Researcher: Which surface does the binder cover? The target is a lysozyme from Weeksellaceae, and the binder is a 65-residue minibinder.

Target: MDKNLCKKAVDFVCDLEGFKEYAYKDSGGVWTVGYGQTYFSGGKKVMQYDKIGKTESILFVQKKVEKIYYNIVKRINRTLPENQYVALISFVYNVGETAFNRSTLLKFINMNREKIEIISEFKNWVYVKGVFVQGLLNRRLKESSLYFQEKIGELF

Starting design: RDGYYVSPGETPESARSFLKHFYGIDADNASPEALRAAIERARRDPQLSPESYARILRFLEAKLQ

Backbone model:
Amino acid sequence: MDKNLCKKAVDFVCDLEGFKEYAYKDSGGVWTVGYGQTYFSGGKKVMQYDKIGKTESILFVQKKVEKIYYNIVKRINRTLPENQYVALISFVYNVGETAFNRSTLLKFINMNREKIEIISEFKNWVYVKGVFVQGLLNRRLKESSLYFQEKIGELF
Amino acid sequence: RDGYYVSPGETPESARSFLKHFYGIDADNASPEALRAAIERARRDPQLSPESYARILRFLEAKLQ
């Protein structure tokens, strides 16, 4: 993975996730810590009362960003600009590879579908356990805005 | 986080939540008229892909039975 791309992706993900030193429950009731991680590098799940320092959490993000990048590259059948890889890395960091692999978003990217259709597919990924989460919509709009290099609002 | 995040209509819960939040419809208590109106609204909704529309349609049709 290119070092400049990796830095941009890590910075974007960390900015969107924000840092939490102590474990907290996310909107779906899952113990989360650091920059949005639900497990530690050894595979241990985050539990109540767990904590992480910024340096260790950034290292986790970097390793996960690199893994996500290689999985995206395997599934994208065309070359994307850097900003689009960063947006997709952030998306996959949040929703996971299984969700991305089945998504209409991935299908439409590979088909080179129109901007409106791709934005609509980003905006569809806003449910946790089937319940709408406003914070996810806000994140999808930021990811879409990076993908297209323009401000994308709720009414685009 | 596999299976934790879903798109509209991938589960009955996400279909209900979409209808409640974006259409203002309580699908479990809506009249057949309201459910049919929701189908027509979803057909024209630019925020729904064809796949998402098909899933929402399947959910609404099951409620109409």

Modeller: It lies across a strand and loop running from the target's Trp125 to Phe132, and reaches neighbouring helices that carry Asn94, Arg102 and Glu121. The surface mixes aromatic rings, accessible backbone and charged side chains. All structures and outcomes here are computed, with nothing measured in a lab.

Researcher: What would you expect S14Q+S17V to do to the strength of binding?

Modeller: Probably weaken it, according to the prediction. Both serines sit in the binder's first helix against the target's Tyr127, and Ser17 hydrogen-bonds to the target backbone at Phe132. The variant has no reliable placement, so its contacts are unknown. Valine lacks serine's hydroxyl and glutamine needs more room, so either change could be responsible.

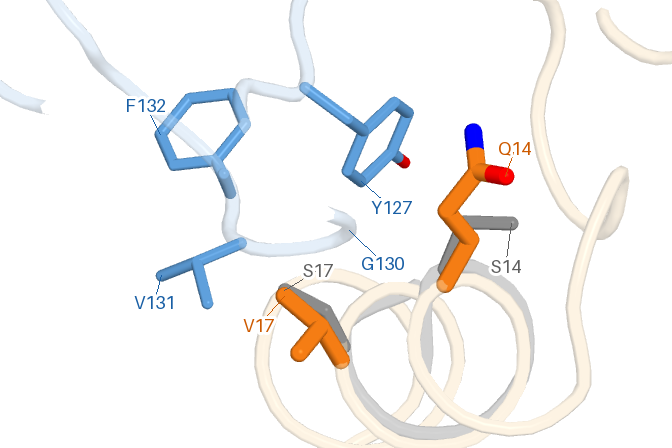
S14Q+S17V is overlaid on the earlier pose, with old side chains gray, new ones orange, and the target's Tyr127, Gly130, Val131 and Phe132 blue. In every panel, a dashed line is a polar contact in that particular model; the discussion ignores those that don't recur across predictions.

Researcher: Judge the H21M+E51Q design: does binding drop?

Modeller: Yes, predicted binding drops. The binder's His21 rests on the target's Phe132, while Glu51, in its third helix, hydrogen-bonds to target Thr104 and forms a salt bridge with Lys107. Glutamine cannot keep that charge pairing, but with two changes and an uncertain new pose, the cause stays open.

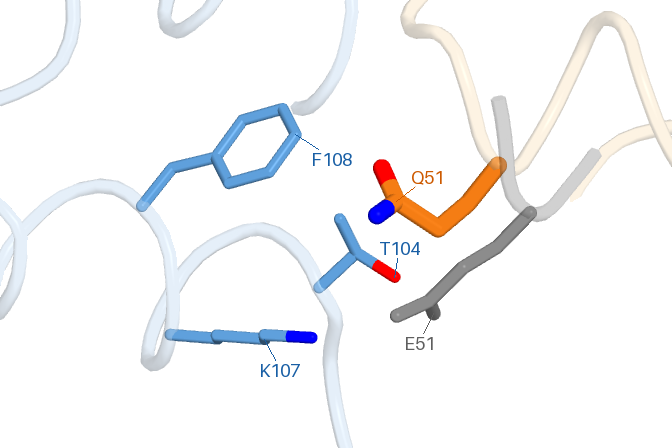
E51Q is shown with the target's Thr104, Lys107 and Phe108.

Researcher: Is E13F+S49E tolerated without loss of affinity?

Modeller: No, affinity is predicted to fall. In the starting design, binder Glu13 lies against target Gly130, and the binder's loop residue Ser49 touches target Phe108 and hydrogen-bonds to Glu121. A glutamate at 49 might repel Glu121, though there is no dependable structure to confirm it.

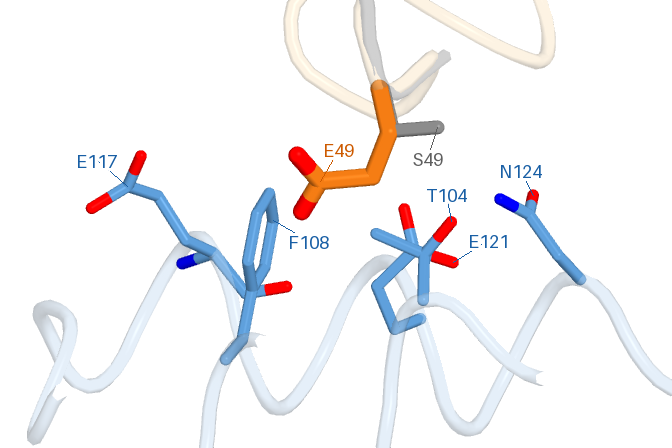
S49E is overlaid near the target's Phe108, Glu117 and Glu121.

Researcher: Is binding worse or better with V6Y+E10R+S17Y?

Modeller: Worse, as modelled, with no settled pose. Val6, on the binder's strand, pairs backbone to backbone with target Tyr127, and binder Glu10 forms a salt bridge with target Arg102. Arginine would turn that attraction into repulsion, and the tyrosines add bulk at two positions that meet Tyr127. Any of these could contribute.

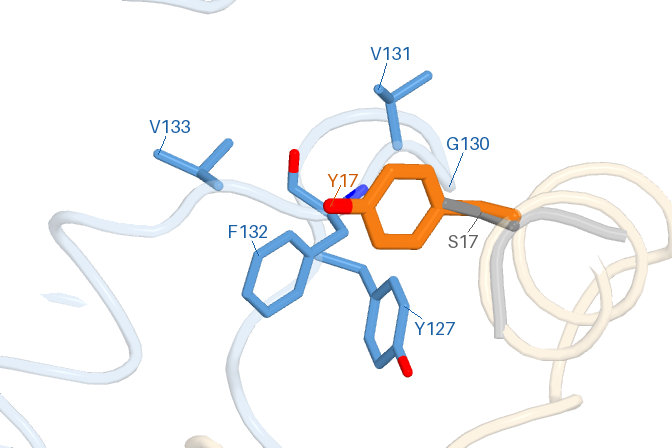
S17Y is overlaid beside the target's Tyr127, Val131 and Phe132.

Researcher: How would you characterise the impact of V6E+E10S+F22E on the bound state?

Modeller: It is predicted to be destabilised, and its geometry becomes uncertain. The binder gives up the charge that pairs with target Arg102 and the ring that lies against target Phe132. Glutamate is a poor partner for an aromatic face, but its effect cannot be separated from the rest.

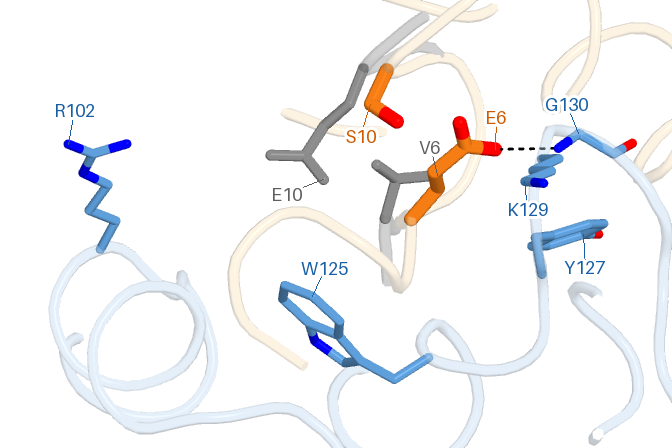
V6E+E10S is shown with the target's Arg102, Trp125 and Tyr127.

Researcher: Should S17N be avoided?

Modeller: Yes, computed binding drops, and this time a single change accounts for it. Asparagine can form hydrogen bonds, yet the design finds no convincing pose. I infer that polarity is not enough, and that serine's small size matters beside the target's Tyr127, Val131 and Phe132.

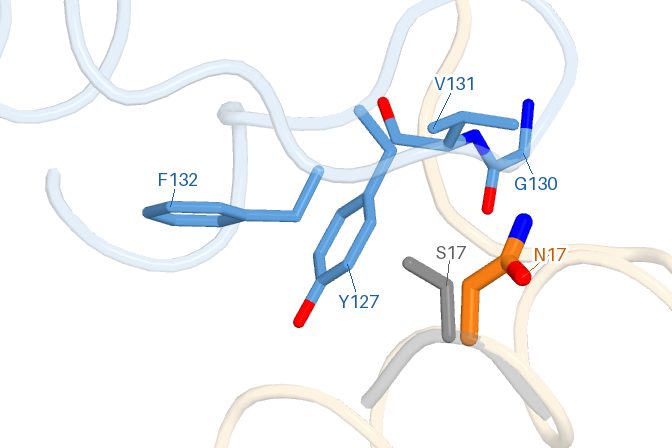
S17N is overlaid among the target's Tyr127, Gly130, Val131 and Phe132.

Researcher: What would V6L+E13K do to binding, if anything?

Modeller: It is expected to weaken it, so the starting design remains the best so far. Leucine enlarges the residue paired with target Tyr127, and lysine reverses the charge beside target Gly130. Neither old contact obviously forbids this, and the new pose is too uncertain to explain the loss.

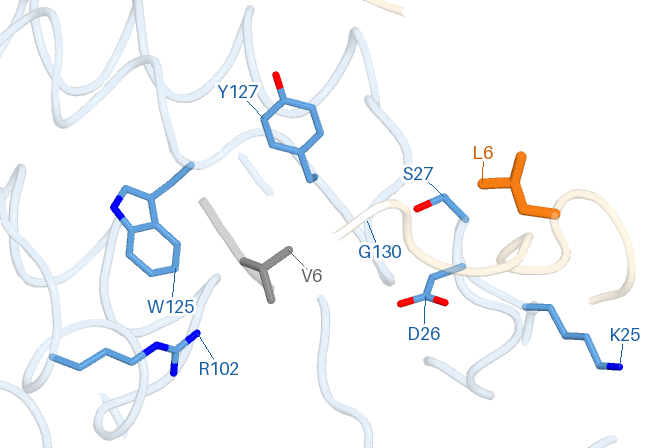
V6L is overlaid near the target's Trp125 and Tyr127.

Researcher: Judge P8N: does binding drop?

Modeller: No, predicted binding climbs, and P8N is carried forward. Pro8, in a binder loop, touches the target's Asn124 and Tyr127, whereas asparagine touches Asn124 and Trp125. The pose shifts: binder Ser7 gains a backbone hydrogen bond with target Val126, and binder Val6 meets target Val95 and Leu136. Hydrogen bonds to the target's Thr98 and Asp26 are lost. Removing proline's rigid ring may let the adjoining strand settle differently.

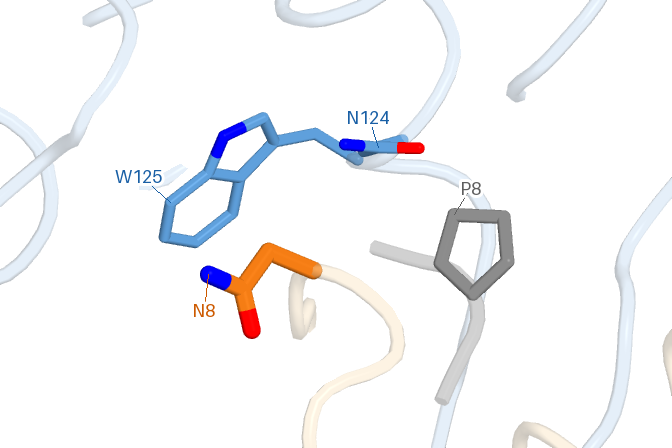
P8N is shown in an overlay with the target's Asn124 and Trp125.

Researcher: Is E13L tolerated on that background?

Modeller: No, the predicted loss of affinity is large, and the binder cannot be placed reliably. Its Glu13, in the first helix, only rests against target Gly130, which does not explain so big an effect. Phenylalanine and lysine also appear here in losing designs, but leucine isolates the position.

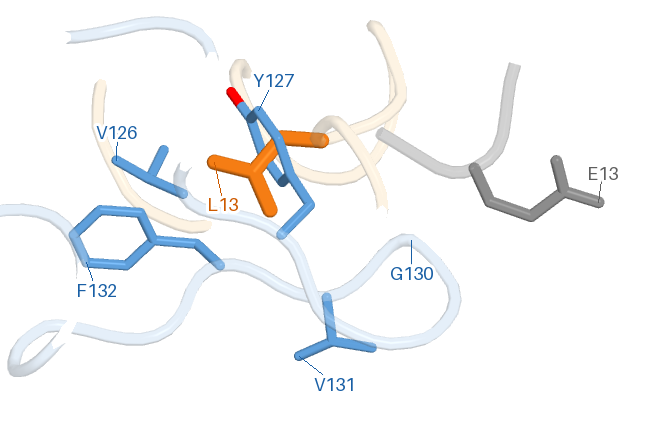
E13L is overlaid near the target's Tyr127, Gly130 and Val131.

Researcher: Is binding worse or better with N8P+Q47P+Y53F?

Modeller: Far worse in the prediction, with no trustworthy pose. This undoes P8N and removes the binder's Gln47, a loop residue that hydrogen-bonds to target Lys123 and lies against Leu155 and Phe156. Proline's side chain cannot make that bond. Binder Tyr53 has no consistent target contact, though it could matter to the fold.

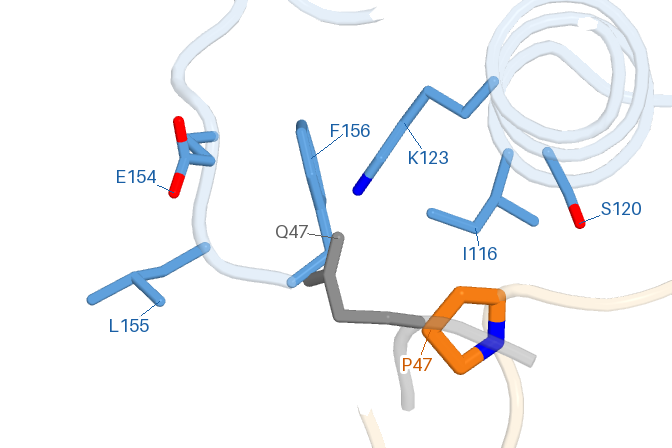
Q47P is shown with the target's Ser120, Lys123, Leu155 and Phe156.

Researcher: How does Y5K+E13M+Q47E affect the bound state?

Modeller: The modelled complex is strongly destabilised. The binder loses an aromatic ring against target Val30, its glutamate beside target Gly130, and the neutral amide bonded to target Lys123. Glutamate at 47 might in principle pair with that lysine, but no credible pose emerges, and the three effects cannot be untangled.

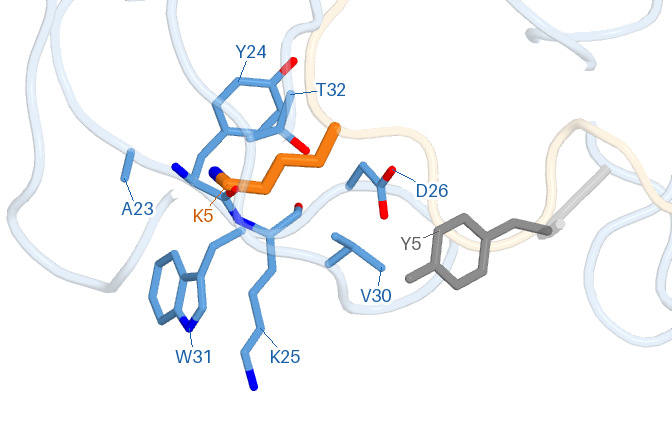
Y5K is overlaid near the target's Lys25, Asp26 and Val30.

Researcher: Should S17I be avoided?

Modeller: Yes, predicted binding drops steeply. The binder's Ser17 still nestles against target Tyr127 and Val131 and bonds to the backbone of Phe132. Isoleucine brings branched bulk and no hydroxyl. Its contacts are unresolved, but crowding and a lost hydrogen bond are both plausible.

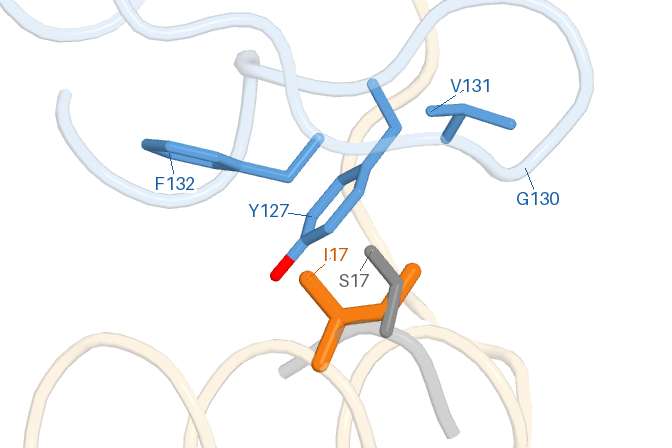
S17I is shown with the target's Tyr127, Gly130, Val131 and Phe132.

Researcher: What would you expect from S17E+S49N+E51G?

Modeller: Much weaker predicted binding, without a well-defined pose. In the best design so far, binder Ser49 hydrogen-bonds to target Ser120 and Glu121, while binder Glu51 touches target Phe108 and sits near the like charge of Glu121. Glycine would relieve that repulsion but tends to loosen helices. The design also replaces Ser17, which could be enough by itself.

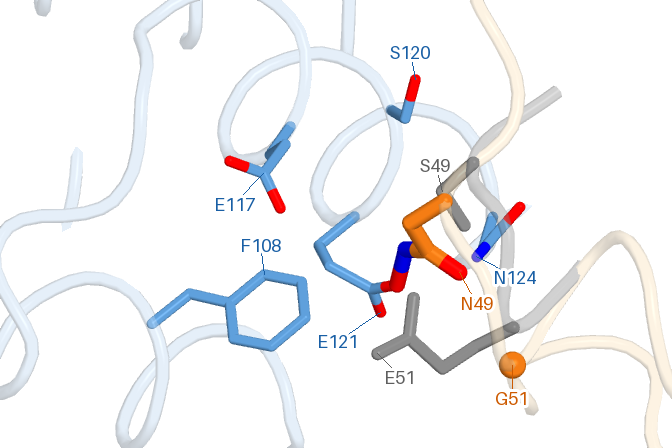
S49N+E51G is shown with the target's Phe108, Ser120 and Glu121.

Researcher: Judge V6S+S7T: does binding drop?

Modeller: No, it climbs in the prediction, and both changes join P8N. The binder's Val6 had been touching target Val95, Trp125 and Leu136; serine instead pairs through its backbone with Tyr127. At binder position 7, backbone bonds to target Val126 and Tyr127 give way to threonine resting against Asn124 and Trp125. The pose shifts, and binder Tyr4 gains hydrogen bonds to target Asp26 and Gly28, while a few contacts elsewhere lapse. The strand may be better seated, but neither change can take the credit alone.

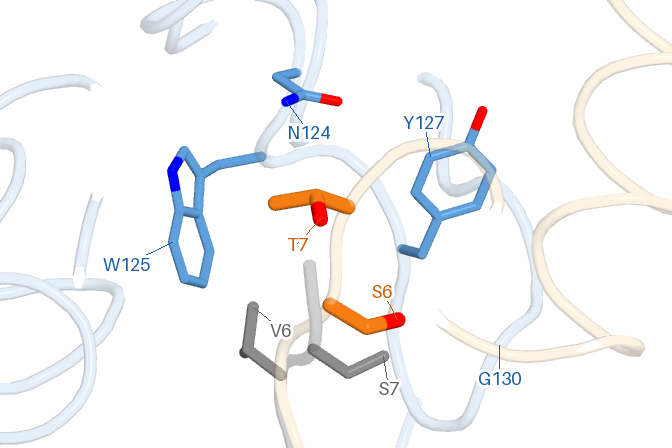
V6S+S7T is shown in an overlay with the target's Asn124, Trp125 and Tyr127.

Researcher: Is S17T tolerated without loss of affinity?

Modeller: No, computed affinity falls, so serine stays. Threonine still touches target Tyr127 and now leans on Phe132, but its hydrogen bond goes to the backbone of Gly130 instead of Phe132. The salt bridge from binder Glu10 to target Arg102 also disappears, although the binder's Gln47 and Ser49 gain contacts. Even one added methyl group seems to disturb the fit.

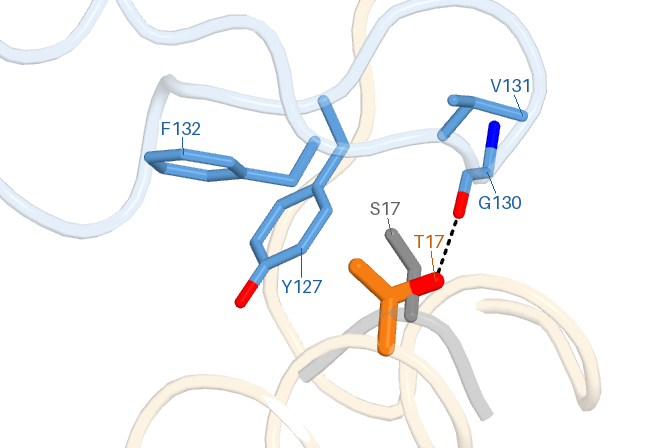
S17T is shown with the target's Tyr127, Gly130 and Phe132.

Researcher: Is binding worse or better with H21Y+A42S+S52Q?

Modeller: Better, as predicted, and all three are kept. In the binder's third helix, Ser52 hydrogen-bonds to target Asn124; the longer glutamine lies against that residue and bonds to Ser120 and Glu121, while binder Ser49 loses its bond to Glu121. Binder Tyr21 keeps histidine's contact with target Phe132, using a larger ring. Position 42, in the second helix, has no consistent target contact either way. Glutamine's reach is an appealing explanation, but no design isolates it.

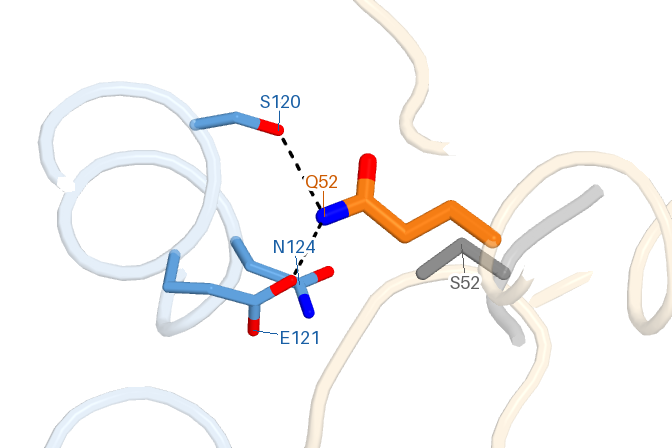
S52Q is shown with the target's Ser120, Glu121 and Asn124.

Researcher: How would you characterise the impact of D45N?

Modeller: The bound state is predicted to be stabilised, and the change is kept. Asp45, in a binder loop, has no lasting target contact, and asparagine only grazes target Phe156. However, the binder's Phe18 and Leu48 now both meet that ring. Removing a nearby negative charge may help the target's terminal residue settle against them, so the benefit looks indirect.

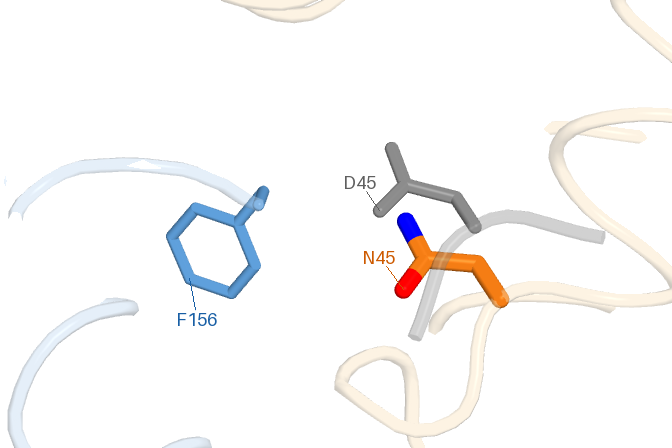
D45N is shown with the target's Phe156.

Researcher: Which design is best overall?

Modeller: The one carrying V6S+S7T+P8N+H21Y+A42S+D45N+S52Q. Its predicted binding is far better than the starting design's, and its interface is modelled with confidence.

Final design: RDGYYSTNGETPESARSFLKYFYGIDADNASPEALRAAIERSRRNPQLSPEQYARILRFLEAKLQ

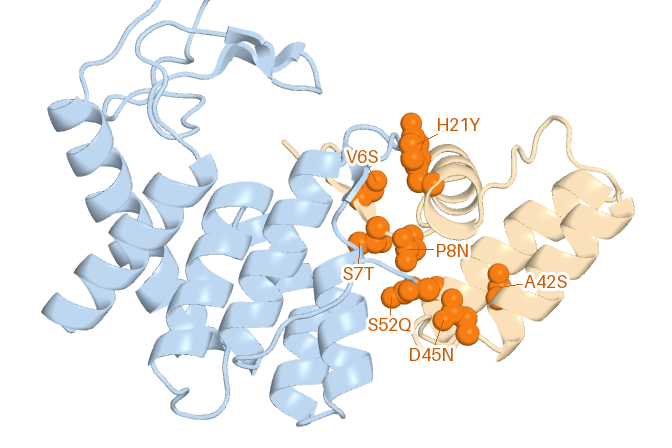
The whole final complex shows the target in pale blue and the binder in pale orange, with side chains that differ from the start as orange spheres.

Researcher: What does this target want from a binder?

Modeller: The predictions favour a binder strand paired with the backbone of target Tyr127. Beside that pairing, the binder's Tyr4 and Tyr5 combine ring packing with hydrogen bonds to target Asp26 and Asn94. Small polar residues suit positions 6 and 7 as a pair, asparagine is preferred to proline at 8, and acidic Glu10 meets target Arg102.

In the binder's first helix, they favour glutamate at 13 and serines at 14 and 17, close against the target's Tyr127 and Gly130. Aromatic rings at 18, 21 and 22 between them cover the target's Phe132 and Phe156. Further along, they favour neutral asparagine at 45, hydrophobic Leu48, and hydrogen-bonding side chains at 47, 49, 51 and 52, facing the target's Thr104, Ser120, Glu121 and Lys123.

The clearest things to avoid are enlarging the binder's Ser17, even to threonine, and putting leucine at 13, since each lowers predicted binding by itself. Removing its Tyr5, Glu10, Phe22 or Gln47 also looks unfavourable, though that evidence comes only from combined changes.